# Changing a nanobody against a GIY-YIG domain, one design at a time

The target was a GIY-YIG catalytic domain-containing protein from Bacillota.

Target sequence: MELKTVKYNYCNLVSNKQDIQKFKEEISVSNIIYLFYNNSECLYIGETGTSLNDRCYKHTPKESDKPWFKEGNLIHIIKLDEKIDIIARQALESSFILAYRPKYNKKG

Starting nanobody, numbered sequentially along the chain: QVQLQESGGGLVQAGGSLRLSCAASGSISNAFFLGWYRQAPGKQRELVAAILAYGKLVYANSVKGRFTISRDNAANTVYLQMNSLKPEDTAVYYCNVYQLKNPDILLDYWGQGTQVTVSS

Every complex described here was modelled, and every binding outcome is a prediction from those models rather than a measurement.

1. L100F/D104H, both in CDR3, was predicted to weaken binding relative to the starting nanobody. D104 had formed a salt bridge with the target's K7, whereas histidine only grazed the target's E2 and L3. At binder position 100, the larger phenylalanine traded contact with the target's Y100 for its F96. Losing the charge pair may have hurt, but either change could have been responsible. The start remained the working design.

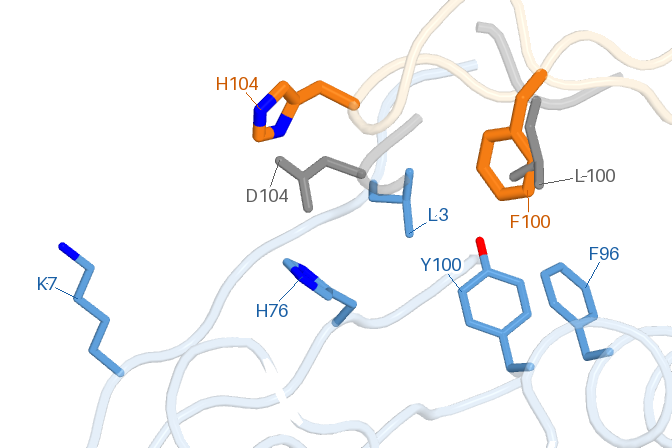
L100F/D104H near target residues L3, K7, F96 and Y100, with old side chains in gray, new ones in orange and the target's residues in blue. Only one of the repeated predictions is pictured each time, with dashes for its possible hydrogen bonds; a bond that most other predictions lack is treated as absent in the text.

2. With Y98L in CDR3, the modelled interaction got much weaker. The tyrosine had rested against both L3 and L92 of the target, and leucine reached only L92. Leucine may have fitted this nonpolar patch less well, though that small difference in contacts hardly explains so large a drop. The change was discarded.

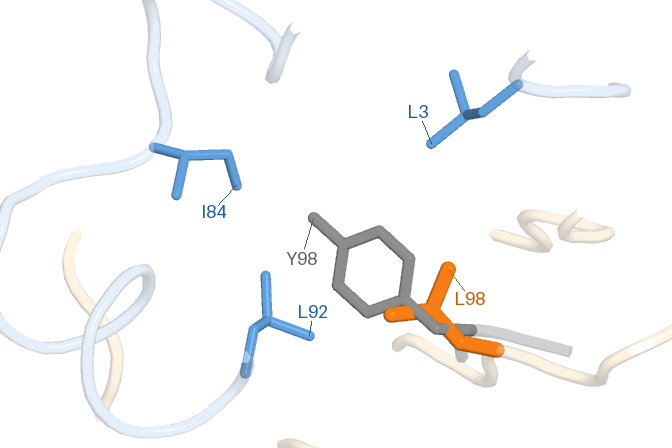
Y98L with the target's L3, I84 and L92.

3. Y98K/D108S, again in CDR3, was predicted to be strongly deleterious. The nanobody shifted on the target. Lysine left the target's L3 and L92 for A88, serine lost the backbone hydrogen bond that D108 had made to the target's M1, and the binder's F32 came away from F96 and A99. A charge placed among leucines is a plausible cause, although the serine may have contributed. Neither change was kept.

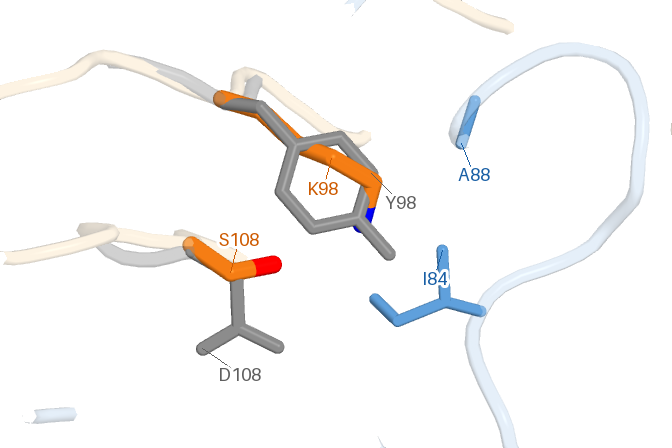
Y98K/D108S beside the target's I84 and A88, with the old binder laid onto the new pose.

4. F32Y/D108N, in CDR1 and CDR3 respectively, was predicted to weaken binding. F32 had lain along a target helix, touching L92, S95, F96 and A99. Tyrosine gave up L92 and reached Y100 instead, perhaps because its hydroxyl suited this largely nonpolar spot less well. Asparagine preserved the backbone bond to the target's M1 and removed a negative charge near its D81, but lost contact with L3. The pair was set aside.

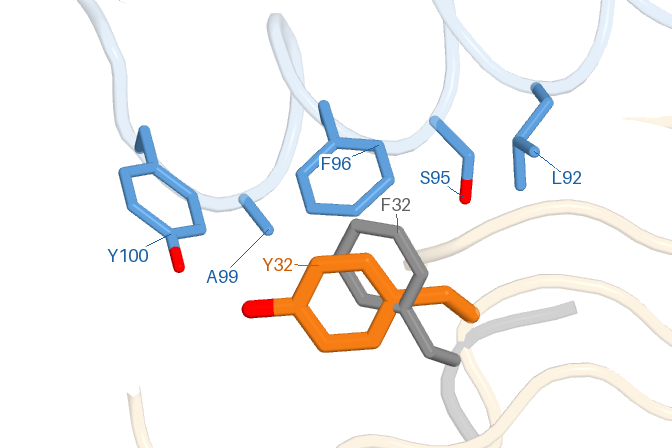
F32Y among the target's L92, S95, F96, A99 and Y100.

5. For L100F/D104S, the modelled interaction became far weaker. Neither new CDR3 side chain held a steady contact, so the leucine's packing on the target's Y100 and the aspartate's salt bridge to its K7 both vanished without replacement. Since designs 1 and 5 each combined L100F with loss of the aspartate, they could not show which mattered more. The starting sequence stayed in place.

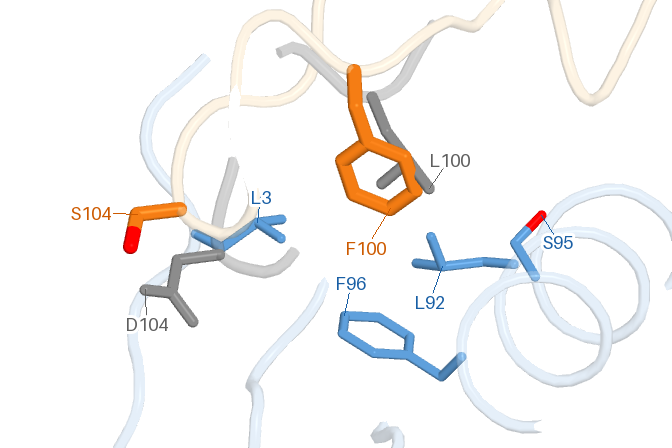
L100F/D104S with the target's L3, L92, S95 and F96, the old binder being laid onto the new pose.

6. F32R/Y98R was predicted to weaken binding severely. The model could not place this nanobody with confidence, leaving no new contacts to interpret. Both original rings, one in CDR1 and one in CDR3, had leaned on the target's L92. Burying charged arginines in that greasy neighbourhood would probably be costly, and the design was dropped.

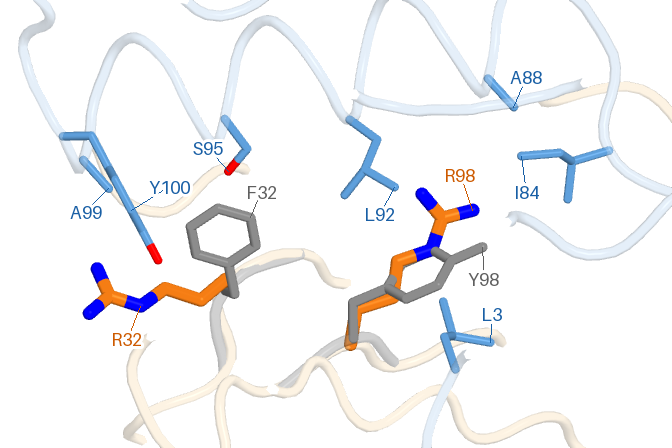
F32R/Y98R laid onto the earlier design's pose, near the target's L3, L92, S95 and A99.

7. F33M in CDR1 was predicted to strengthen binding. Methionine touched the same target residues as phenylalanine had, A91 and L92. The differences lay elsewhere: the binder's framework residues Q44 and L47 gained hydrogen bonds to the target's I84 and D85, while a few contacts went, including that of the binder's Y98 with L3. A flexible nonpolar side chain may have let the nanobody settle more comfortably against the helix. This became the working design.

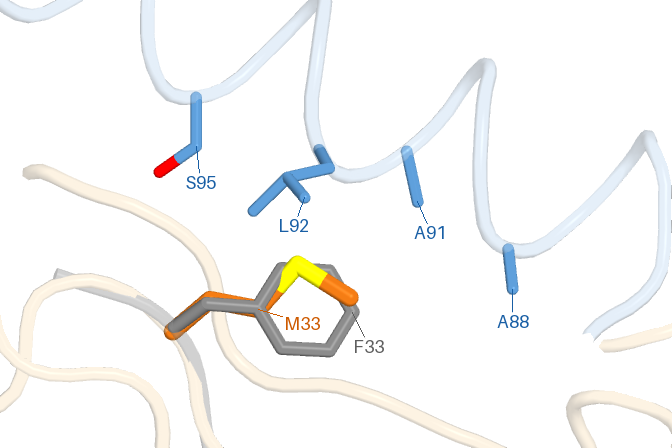
F33M with the target's A88, A91, L92 and S95.

8. F32L in CDR1 was predicted to be neutral. Like phenylalanine, leucine nestled against the target's L92, S95 and F96, and the backbone hydrogen bond to S95 survived. This suggested that the position needed nonpolar bulk more than an aromatic ring. With no clear gain, F32 was retained.

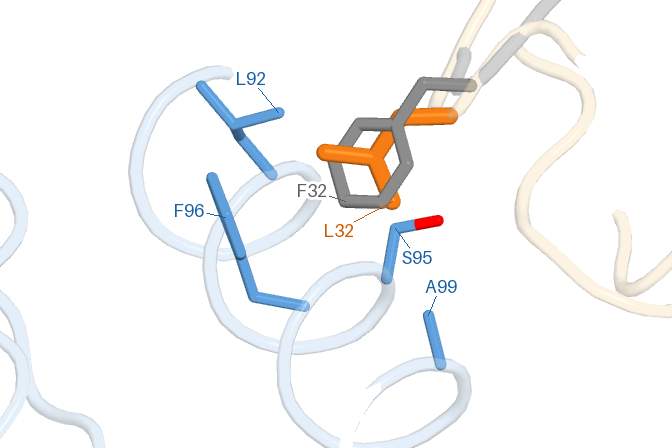
F32L beside the target's L92, S95, F96 and A99.

9. K101N/I105P in CDR3 made the modelled interaction much weaker. K101 had only brushed the target's E2, and asparagine made no lasting contact. Proline moved position 105 from the target's E2 to L3, and the neighbouring binder residue D104 lost a backbone hydrogen bond to T5. Proline restricts backbone shape and may have distorted the loop, but it was not tested alone. The working design was unchanged.

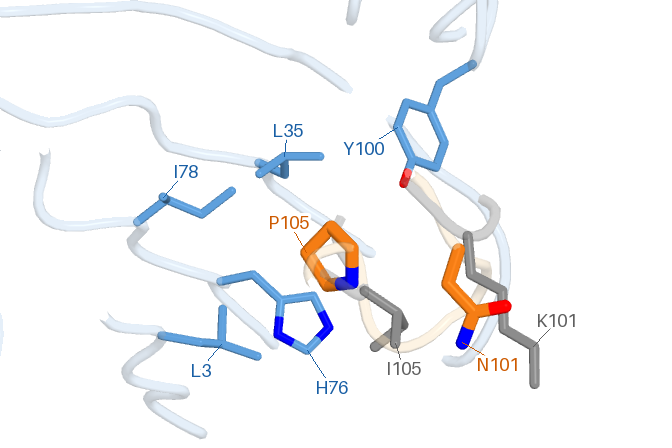
K101N/I105P with the target's L3, L35, H76, I78 and Y100, the old binder being laid onto the new pose.

10. F32L/D108A left predicted binding about the same. Leucine again reproduced the contacts of F32. In CDR3, alanine kept both the backbone bond to the target's M1 and the contact with its L3. Since F32L alone had been neutral, the acidic side chain at 108 appeared dispensable here. Neither change was carried forward.

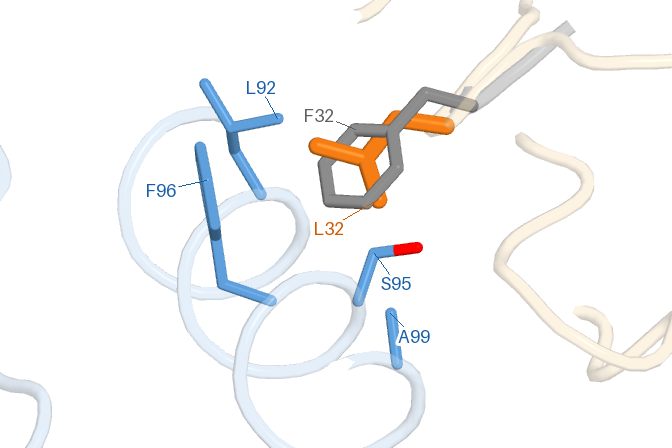
F32L, one of this design's changes, with the target's L92, S95, F96 and A99.

11. M33F/A53V was also predicted to be neutral. The restored phenylalanine in CDR1 touched the target's A91 and L92, and the binder's Q44 lost its bond to I84. In CDR2, valine kept alanine's contacts with the target's S95 and extended to L98. That extra packing may have offset the cost of undoing F33M, though valine was not tested alone. The working design kept M33 and A53.

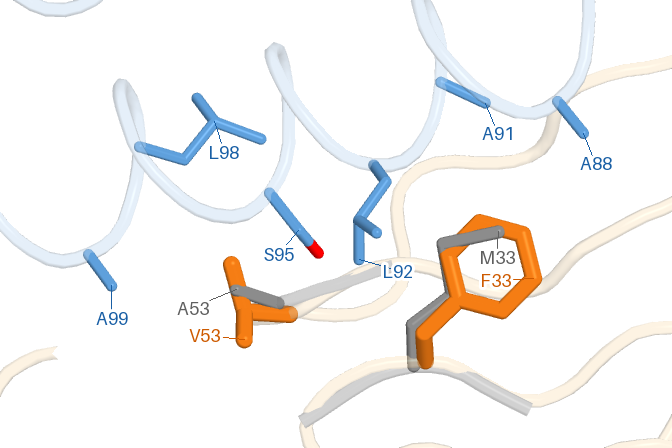
M33F/A53V along the target's A91, L92, S95 and L98.

12. V58Y in CDR2 was predicted to be deleterious. Valine had no steady partner in the working design, and tyrosine reached the target's I87. However, the binder's L47 lost its own contact with I87, along with its backbone bond to D85. The large ring seemed to displace a useful neighbour, so V58 stayed.

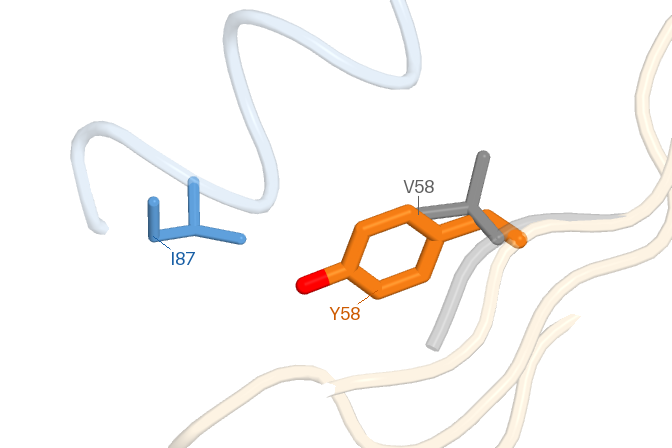
V58Y next to the target's I87.

13. With Y98I/I105Y in CDR3, the modelled interaction got stronger. Isoleucine held on to the target's L92, while the new tyrosine only skimmed M1 and L3, in place of the earlier contact with E2. The binder's L106 gained packing and a backbone hydrogen bond with the target's M1, though F32 lost its bond to S95. The benefit may have come from a resettled loop, and neither change could be credited alone. Given Y98L, the shape of residue 98 or its surroundings probably mattered. Both changes entered the working design.

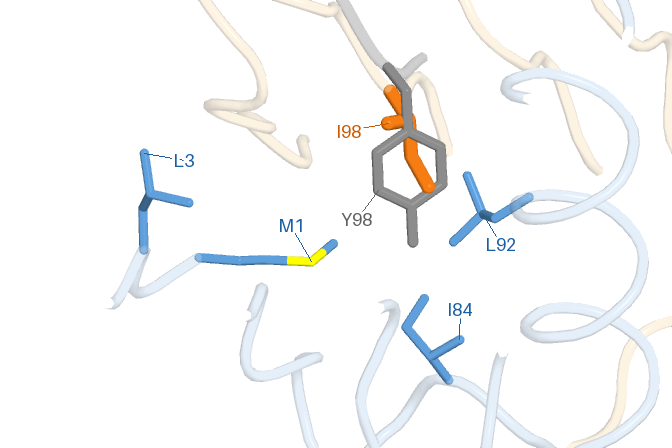
Y98I with the target's M1, L3, I84 and L92.

14. D104G/L106I in CDR3 was predicted to weaken binding greatly. By now D104 lay against the target's L35 and formed hydrogen bonds with its Y37, H76 and Y100. Glycine, lacking a side chain, replaced all this with a backbone bond to T5. Isoleucine kept the target's I78 and F96 but lost L92, and its backbone pairing slid from M1 to L3. Both a polar anchor and a nonpolar one had been disturbed, and the pair was rejected.

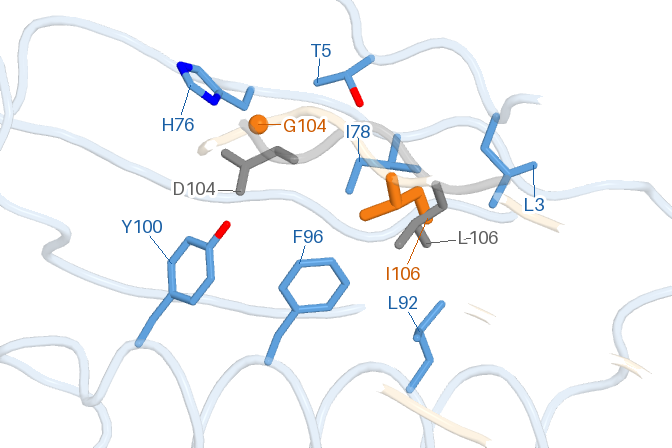
D104G/L106I among the target's L3, T5, H76, I78, L92, F96 and Y100.

15. L106V/D108A was predicted to be strongly deleterious as well. The shorter valine kept the target's I78 but reached neither L92 nor F96. Backbone pairing slid again, with binder residue 106 bonding to the target's L3 and 108 to M1, and D104 lost its bonds to the target's Y37 and H76. D108A had been tolerated in design 10, making valine the likelier culprit. The working design stood.

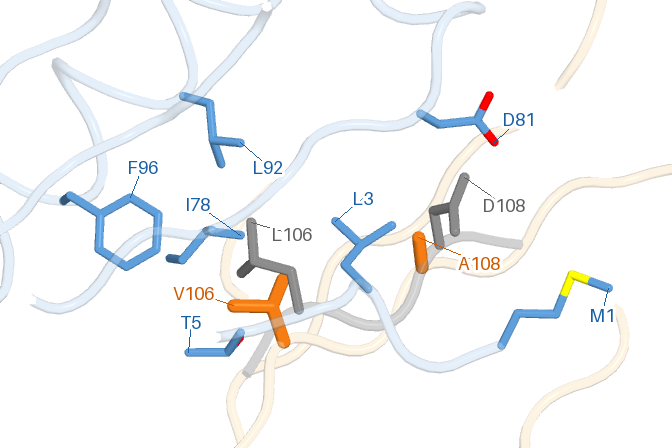
L106V/D108A with the target's M1, L3, I78, D81, L92 and F96.

16. For Y54F/L106G, the modelled interaction got far weaker, and no reliable binding arrangement emerged. In CDR2, Y54 had touched the target's L98 and A99, and phenylalanine removed only its hydroxyl. Glycine removed the whole CDR3 side chain that had sat among the target's M1, I78, L92 and F96. That was probably the more damaging loss, though the two were not separated. Neither was adopted.

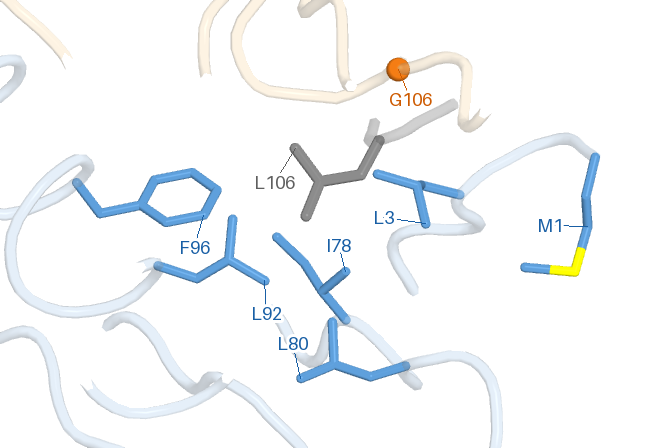
L106G with the target's M1, L3, I78, L80, L92 and F96.

17. A53V/D108A was predicted to be beneficial. Valine in CDR2 again added the target's L98 to its contacts with S95. Alanine in CDR3 scarcely met the target's M1, but it removed a negative charge close to D81. Elsewhere in the binder, F32 regained its backbone bond to S95 and L52 picked up S94. Fuller packing on the helix and less repulsion could each have helped, and both changes joined the working design.

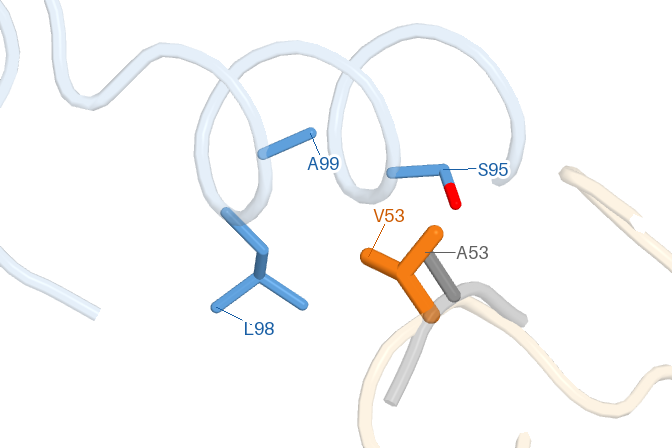
A53V beside the target's S95, L98 and A99.

18. F32K in CDR1 was predicted to weaken binding sharply. The backbone bond to the target's S95 persisted, but side-chain packing on L92, S95 and F96 disappeared, and the binder's L100 also lost F96. Set beside the neutral F32L, this single change suggested that the site needed a nonpolar occupant and could not accommodate a charge. F32 stayed.

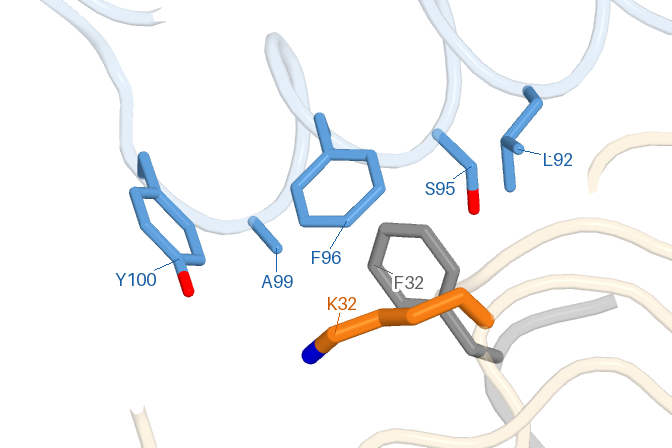
F32K with the target's L92, S95, F96, A99 and Y100.

19. With K56F in CDR2, the modelled interaction got weaker. Lysine and phenylalanine both leaned on the target's L98, so the ring found no new partner, while the binder's L52 lost contact with S94. These contacts explained little, although a flexible chain with a water-friendly tip may have suited the spot better. K56 was retained.

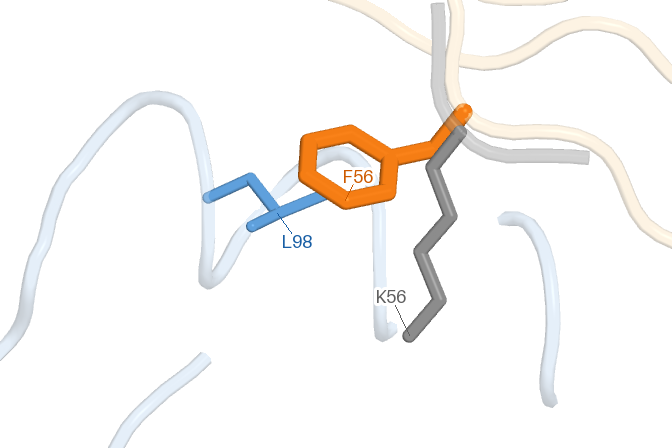
K56F against the target's L98.

The best design overall was design 17, which carried F33M/A53V/Y98I/I105Y/D108A. It was predicted to bind far more strongly than the start, with a confidently modelled interface.

Final sequence: QVQLQESGGGLVQAGGSLRLSCAASGSISNAFMLGWYRQAPGKQRELVAAILVYGKLVYANSVKGRFTISRDNAANTVYLQMNSLKPEDTAVYYCNVIQLKNPDYLLAYWGQGTQVTVSS

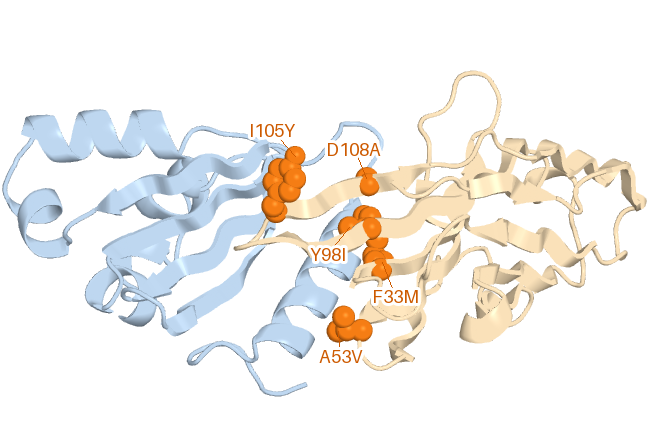
The whole final complex, with the target in pale blue, the binder in pale orange and the side chains that differ from the start as orange spheres.

The predictions favored a binder that covered the target's helical surface from I87 to Y100 with well-fitted nonpolar side chains. At its centre, the binder's F32, M33, I98 and L106 surrounded the target's L92. Position 32 accepted phenylalanine or leucine, and methionine outperformed phenylalanine at 33. Position 98 depended on context: leucine alone fared badly, while isoleucine did well alongside Y105. In CDR2, L52, V53, Y54 and K56 covered the target's A91 to L98, and framework residues Y37 and L47 met its A88.

In CDR3, the models favored leucine at 106, reaching the target's I78, L92 and F96 while pairing its backbone with M1. They also favored aspartate at 104, hydrogen bonded to the target's Y37, H76 and Y100. Every replacement at either position lowered predicted binding, though always in company with another change. Position 108 did not need its negative charge, and alanine served there.

The changes to avoid, by these predictions, were positive charges at binder positions 32 and 98, shorter or β-branched residues at 106, aromatic rings at 56 and 58, and probably proline at 105. A new contact was not enough if it came at the expense of a neighbour's fit.